# A nanobody against a Pseudomonas restriction endonuclease

The starting design was a nanobody modelled against a restriction endonuclease from Pseudomonas. Its CDR2 loop lay along a target helix, CDR1 touched one end of that helix, and CDR3 reached across to neighbouring loops. Structures and binding changes alike came from a computational model's assessment of predicted interfaces, not from measurement.

Target sequence: MPSSVARARAYAFYRQEGRCYYCDYPMYVTSPRKYAQLYGCSRQQALQMQCTAEHLVAKCEGGSNRPSNIAAACKVCNVRRHQGKVALPPQAYRELVQSKVMEGRWHPFRLAGSVVQP

Starting nanobody: QVQLVESGGGLVQAGDSLRLSCAASGRTFSDYPMGWFRQALGKEREFVAVIFSVTKVTYYTDSVKGRFTISRDNAKNTVYLQMNSLKPEDTAVYYCARRNFFFRYGAFSPAYVNYWGQGTQVTVSS

Predicted starting complex, target first:
């Protein structure tokens, strides 16, 4: 039986149509190779797009494993948010990520329809 | 449900300044990016500016950069557009907008606006 966190992540992945809560890029669950082929990126770049369980309130700050606190986020967004002592609140982090995606400064590769220019 | 009410429009001469205000109802103001669009007679509604809610990061269409400044006051549920060095080509109905969070699918397109205000006319004579 998958853990409660794994089930919450799977449900979040479904609700989010397979897209990252923060950057809105598509994610993979099982096959970085298929991801790399589909989106025209390197295997190493695809590995960064693994779907992970994201605690909206961080676990170290008392965040629960309940579905209401779990989003599906790509590995890059999840890791970068939690690199400091205290993670940015989810709303502020979404805005940071989206501003950098728009400027082409978040992921080392681009997907069709993922970056919008004025 | 959500209401956006613009004010501050008017008739001015080229080179003048105007400040537009948009009062928003409800708590949803502080959770979403807010922006301004404009529509000149016989043209499509076009993006002018957007401001994020928490980080206050801003983006502008090229024709207004350096002349227009978007700002927001989340405590007053109000977004502003300070328009300096106005030109006749700035003449349009200006609309306050609350838009979708993500910048995919032409995120500056009016198609991704959740709610529109009624508009306020700005007319710049030469």

Numbering runs sequentially along each chain rather than following an antibody scheme. Every swap was made in the binder, and each trial was built on and compared with the reference, the best design up to that point.

## CDR1 at the end of the helix

The first trial was p.Asp31Trp/p.Gly106Ser. Binder Asp31 had hydrogen-bonded through its backbone to target Gln91, while Gly106, in CDR3, grazed target Val116. Once the pair was introduced, the nanobody became a weaker binder in the model. No reliable pose emerged, so neither swap could be singled out.

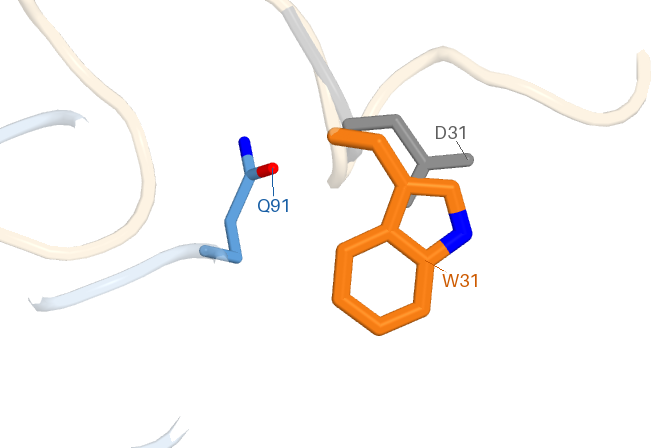
p.Asp31Trp near target Gln91, laid onto the earlier pose, with the old side chain gray, the new one orange and target residues blue. In every panel, a dashed line is a polar contact in that particular model; some don't hold up in repeat predictions, and the text doesn't count them.

Next, p.Asp31Leu alone replaced the same neighbour of target Gln91. Predicted binding worsened. The model could not place this variant with confidence either. A backbone bond needs no particular side chain, so the contacts did not explain the loss, though hydrophobic residues may suit this site poorly.

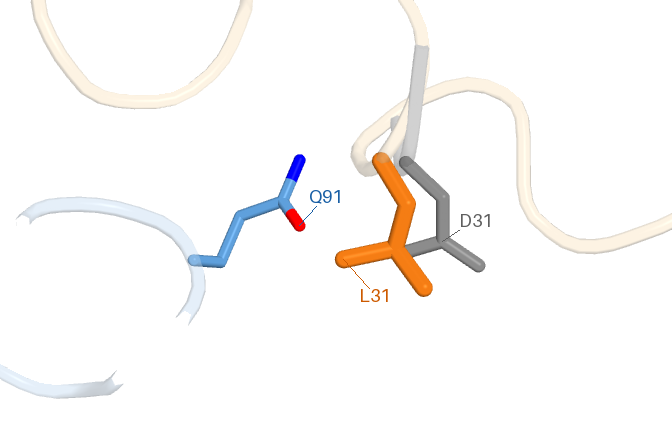
p.Asp31Leu near target Gln91, laid onto the earlier pose.

## CDR2 along the helix

The swaps p.Tyr32Trp/p.Phe52Met/p.Ser53Ile/p.Tyr59Gly came together. Tyr32 had brushed target Gln91, Phe52 lay against target Glu95 and Ser99, and Ser53 hydrogen-bonded to target Gln91 and Glu95. Tyr59 reached target Ser99, Met102 and Glu103. The variant's predicted affinity sank below the reference. Its pose was uncertain, perhaps because so much of the helix-facing surface changed at once.

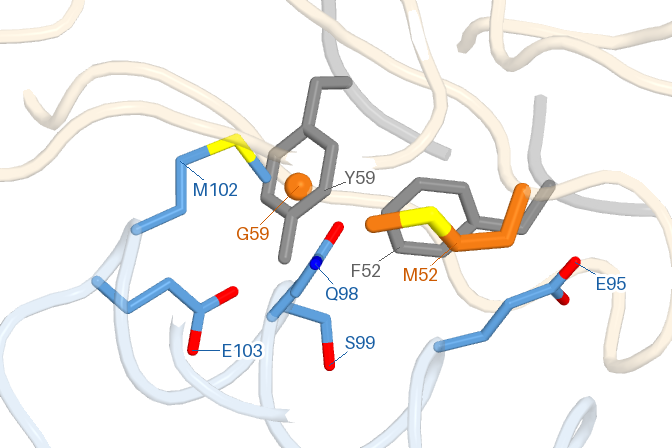
p.Phe52Met and p.Tyr59Gly with target Glu95, Gln98, Ser99, Met102 and Glu103.

On its own, p.Ser53Pro removed the serine that bonded to target Gln91 and Glu95. With it, the nanobody became a tighter binder in the model and the new reference. Pro53 simply rested against Glu95. Binder Arg104 gained contact with target Tyr25 and a bond to the Asp24 backbone, while binder Tyr59 lost its bond to target Glu103. Proline restricts backbone motion, so a better-set CDR2 may have outweighed the lost hydrogen bonds.

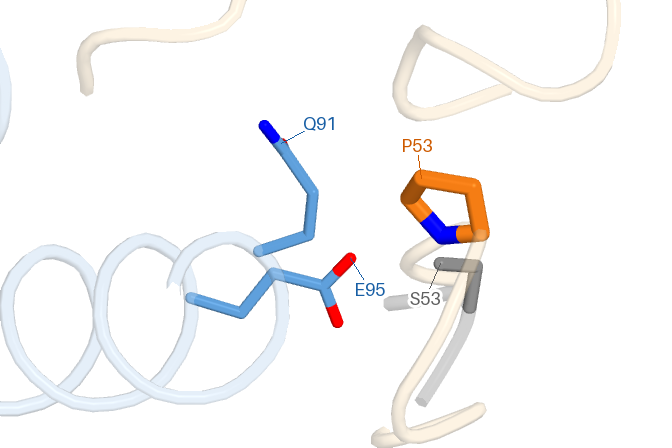
p.Ser53Pro with target Gln91 and Glu95.

The following trial, p.Phe52Thr, replaced a ring now lying against target Glu95 and Gln98. Computed binding worsened. Thr52 touched and hydrogen-bonded to Glu95 but did not reach Gln98, and binder Arg104 lost target Tyr25 and Val115. The new bond apparently could not replace the ring's broad coverage.

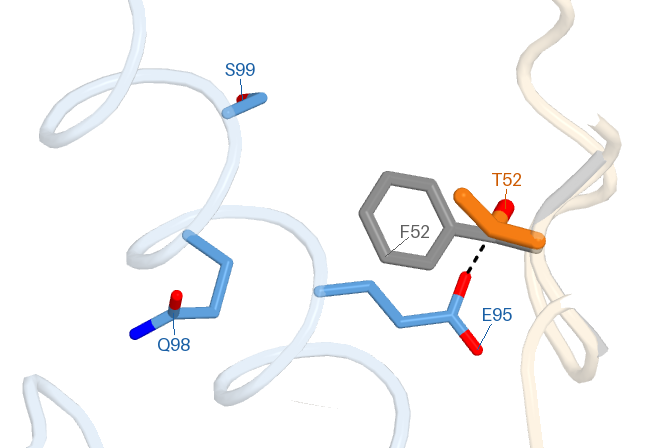
p.Phe52Thr with target Glu95, Gln98 and Ser99.

In p.Val54Glu, the outgoing valine had nestled against target Ala92 and Glu95, bonding to the latter through its backbone. Predicted affinity fell far below the reference. No dependable pose was found. A carboxylate beside target Glu95 would probably be repelled, and would be costly to shield from water.

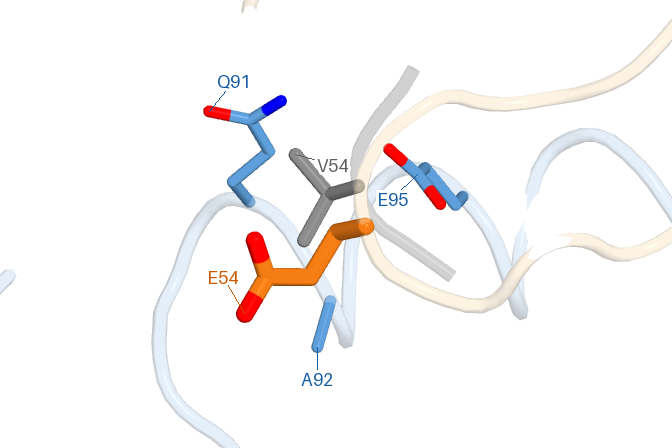
p.Val54Glu with target Gln91, Ala92 and Glu95.

## CDR3 between the helix and the loops

Then came p.Phe102Gly/p.Gly106Ser. Phe102 had spanned target Tyr21, Cys23, Asp24, Arg94 and Gln98, whereas Gly106 skimmed target Val115 and Gln117. Once these swaps were made, the nanobody was expected to bind more weakly. The pose shifted, with Gly102 making only a backbone bond to target Gln98 and Ser106 grazing Gln117. Lost packing and a more flexible loop may have contributed, although the swaps were not separated.

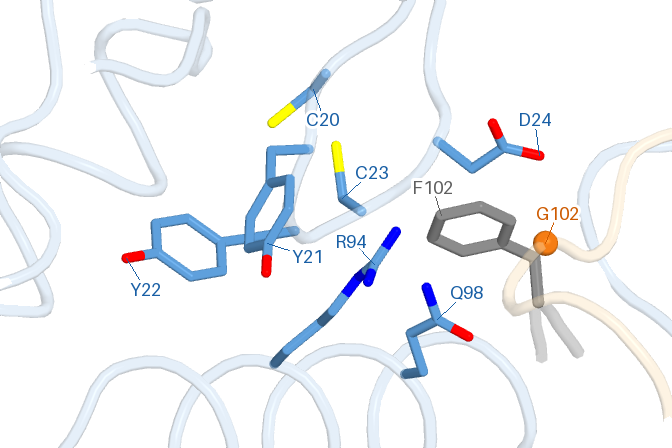
p.Phe102Gly with target Tyr21, Cys23, Asp24, Arg94 and Gln98.

The set p.Phe52Glu/p.Lys56Ala/p.Phe103Tyr/p.Tyr105Trp involved both CDR2 and CDR3. Phe52 had covered target Glu95 and Gln98, and Lys56 brushed Glu95. Phe103 contacted target Gln98 and Met102, and Tyr105 bonded to target Asp24. Modelled binding worsened greatly. There was no trustworthy pose to inspect, but placing another acid near Glu95 was one plausible cause.

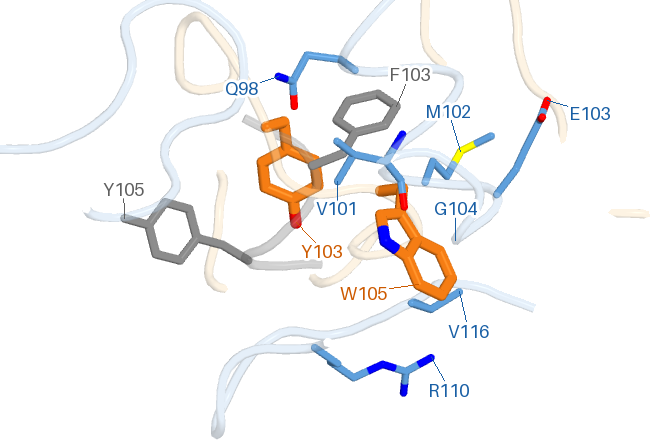
p.Tyr105Trp and p.Phe103Tyr, laid onto the earlier pose, with target Gln98, Val101, Met102 and Val116.

With p.Tyr105Ser/p.Gly106Tyr, the tyrosine that bonded to target Asp24 moved one position along, replacing the glycine near target Val115 and Gln117. Predicted affinity dropped below the reference. In a shifted pose, Tyr106 met target Asp24, Val101 and Ser114, while Ser105 made only glancing contact. Binder Phe103 and Arg104 lost hydrogen bonds, suggesting that the relocated ring came at its neighbours' expense.

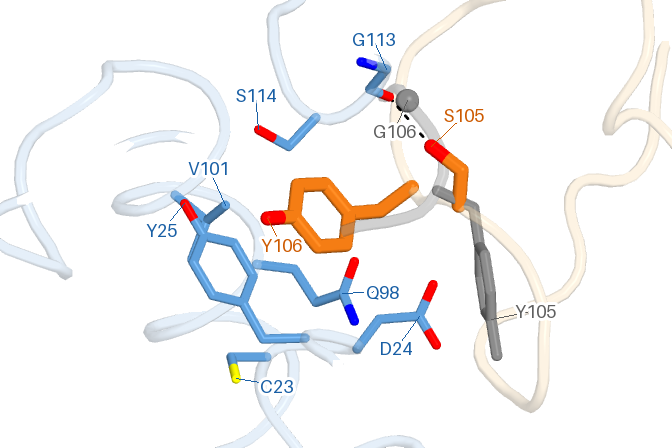
p.Gly106Tyr and p.Tyr105Ser with target Asp24, Val101, Gly113 and Ser114, the old binder laid onto the new pose.

The pair p.Phe101Trp/p.Phe102Gly changed adjacent rings. Phe101 had lain against target Arg94, Glu95 and Gln98, and Phe102 bridged the helix and the target's Asp24 loop. Together, the swaps made a weaker binder in the model. Trp101 kept the same partners, Gly102 hardly reached the target, and binder Arg104 lost its salt bridge to target Asp24. The larger ring seemingly did not compensate for the vacancy next door.

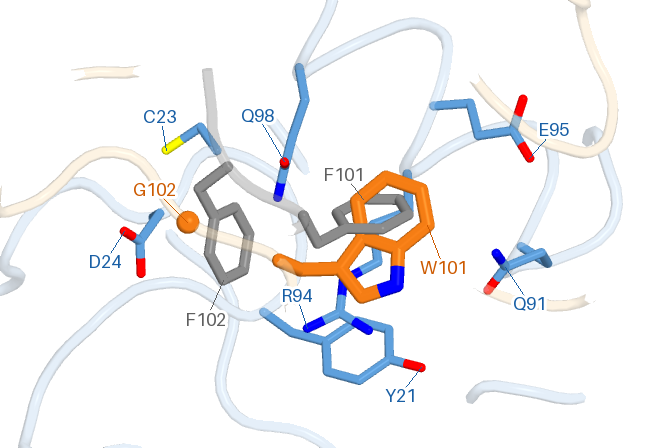
p.Phe101Trp and p.Phe102Gly with target Tyr21, Asp24, Arg94, Glu95 and Gln98.

Next was p.Pro53Asn/p.Phe103Asn/p.Arg104His/p.Phe108Trp. Pro53 had touched target Glu95, Phe103 target Gln98 and Met102, and Phe108 target Met102 and Gln117. Arg104 paired with target Asp24 and contacted Tyr25 and Val115, though it sat near the like-charged Arg19. Computed binding worsened sharply. The model settled on no convincing arrangement, possibly because the proline, a hydrophobic contact and a salt bridge were all given up together.

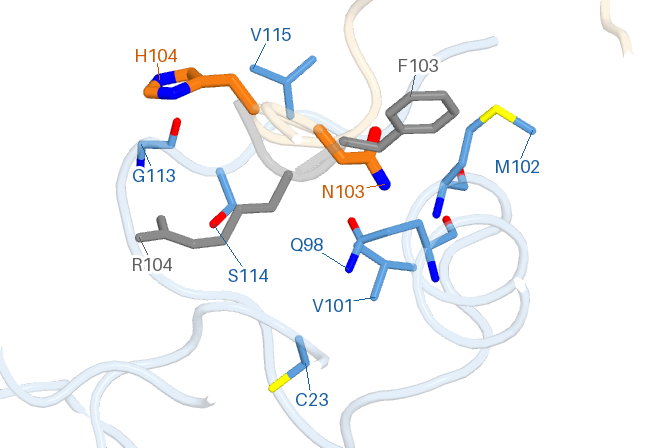
p.Arg104His and p.Phe103Asn, laid onto the earlier pose, with target Cys23, Gln98, Met102 and Val115.

## Around target Ser99 and Met102, and the adjoining loops

In p.Tyr59Asn/p.Phe103Leu, both outgoing rings had rested on target Met102. Tyr59 also hydrogen-bonded to target Ser99, and the Phe103 backbone to target Gln98. Predicted affinity rose above the reference, and both swaps were carried forward. The pose shifted, with Asn59 bonding to Ser99 and Glu103 of the target, and Leu103 fitting against Gln98 and Met102. Binder framework residue Phe47 also reached Met102. Smaller side chains may have let the helix sit closer, though neither was tested alone.

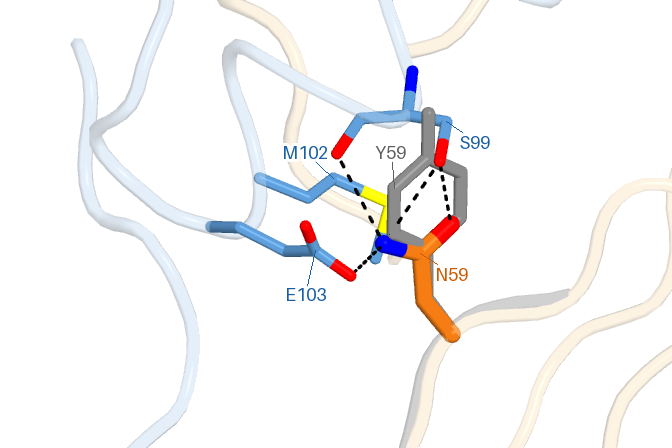
p.Tyr59Asn with target Ser99, Met102 and Glu103, the old binder laid onto the new pose.

The combination p.Val57Ile/p.Asn100Glu/p.Phe102Pro/p.Phe108Gly followed. Val57 had grazed target Ser99, and Asn100 had no steady partner. Phe102 by now leaned only on target Arg94, and Phe108 just brushed target Met102 and Gln117. Once these swaps were in, the nanobody became a tighter binder by prediction, and the reference was updated. Ile57 reached target Leu96, Pro102 met target Asp24, and binder Ala107 gained target Met102. Glu100 and Gly108 made little or no contact. Added hydrophobic packing and a stiffer CDR3 were plausible reasons, but no single swap could be credited.

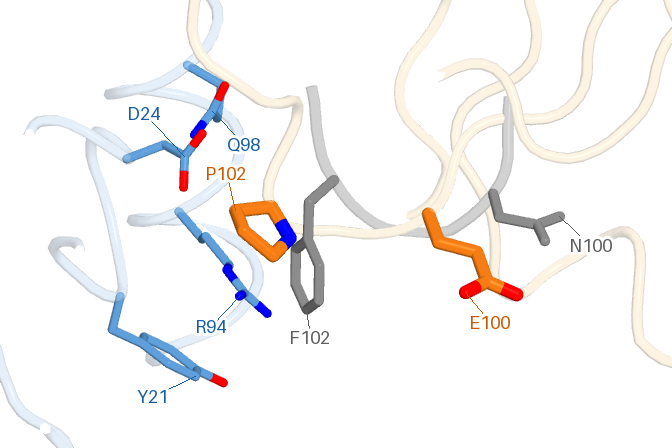
p.Phe102Pro and p.Asn100Glu with target Tyr21, Asp24, Arg94 and Gln98.

Then p.Ile57Pro replaced the residue lying against target Leu96. Modelled binding worsened. Pro57 touched target Glu95 and Ser99 instead, and binder Thr55 no longer packed against Glu95. Proline probably gave up a good hydrophobic match and disturbed the nearby backbone.

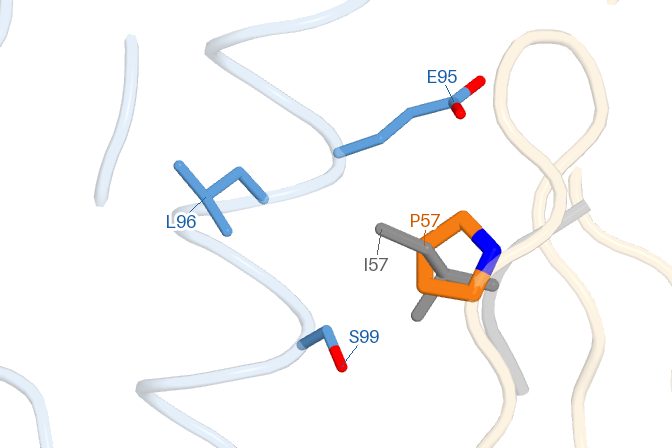
p.Ile57Pro with target Glu95, Leu96 and Ser99.

In p.Ile57Phe/p.Arg104Gln/p.Tyr105Asp/p.Ala107Thr, Ile57 had contacted target Leu96, and Ala107 target Met102. Arg104 now formed a salt bridge with target Glu17, still near Arg19, and Tyr105 lay against target Tyr25, Leu111 and Val116. Predicted affinity sank far below the reference. Phe57 retained Leu96 and Gln104 touched target Asp24, but Asp105 and Thr107 found no steady partners. Losing both the salt bridge and the hydrophobic contacts of CDR3 likely mattered.

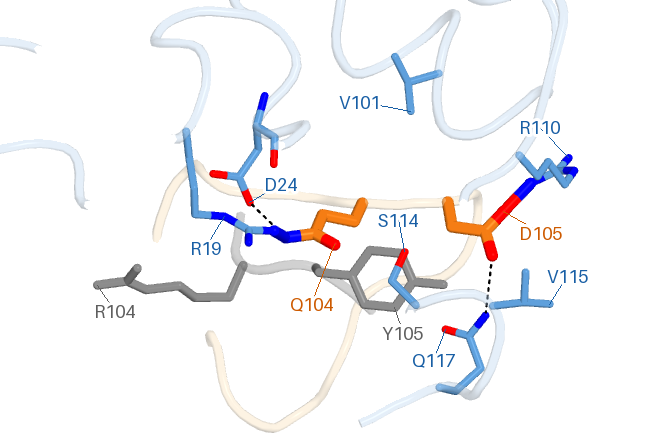
p.Arg104Gln and p.Tyr105Asp with target Arg19, Asp24, Ser114 and Val115, the old binder laid onto the new pose.

## What the target wants from a binder

The best design carried p.Ser53Pro/p.Val57Ile/p.Tyr59Asn/p.Asn100Glu/p.Phe102Pro/p.Phe103Leu/p.Phe108Gly. It was predicted to bind far better than the starting nanobody, with a moderately confident interface.

Final nanobody: QVQLVESGGGLVQAGDSLRLSCAASGRTFSDYPMGWFRQALGKEREFVAVIFPVTKITNYTDSVKGRFTISRDNAKNTVYLQMNSLKPEDTAVYYCARREFPLRYGAGSPAYVNYWGQGTQVTVSS

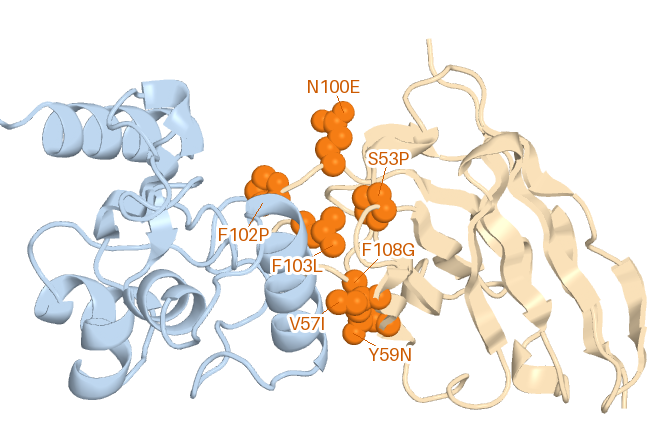
The whole final complex, with the target pale blue, the binder pale orange and side chains that differ from the start as orange spheres.

The predictions favored close, largely nonpolar coverage of the target helix. Binder Phe52, Pro53, Val54 and Phe101 surrounded target Glu95, with hydrogen bonds supplied by Thr55 and the CDR2 backbone. Farther along, the favored design offered hydrophobic Ile57 to target Leu96, compact polar Asn59 to target Ser99, and Leu103 to target Gln98, while binder Phe47, Val50 and Ala107 gathered around target Met102.

Against the target's loops, it used Pro102 beside Asp24, positive Arg104 for Glu17, and aromatic Tyr105 for Tyr25, Leu111 and Val116. These CDR3 preferences were less certain because they came from combined swaps.

The predictions argued against an acid near target Glu95, threonine in place of the ring at binder position 52, proline at 57 and large hydrophobic residues at 31. Variants with glycine at 102 or a small polar residue at 105 also fared worse, though always alongside other swaps.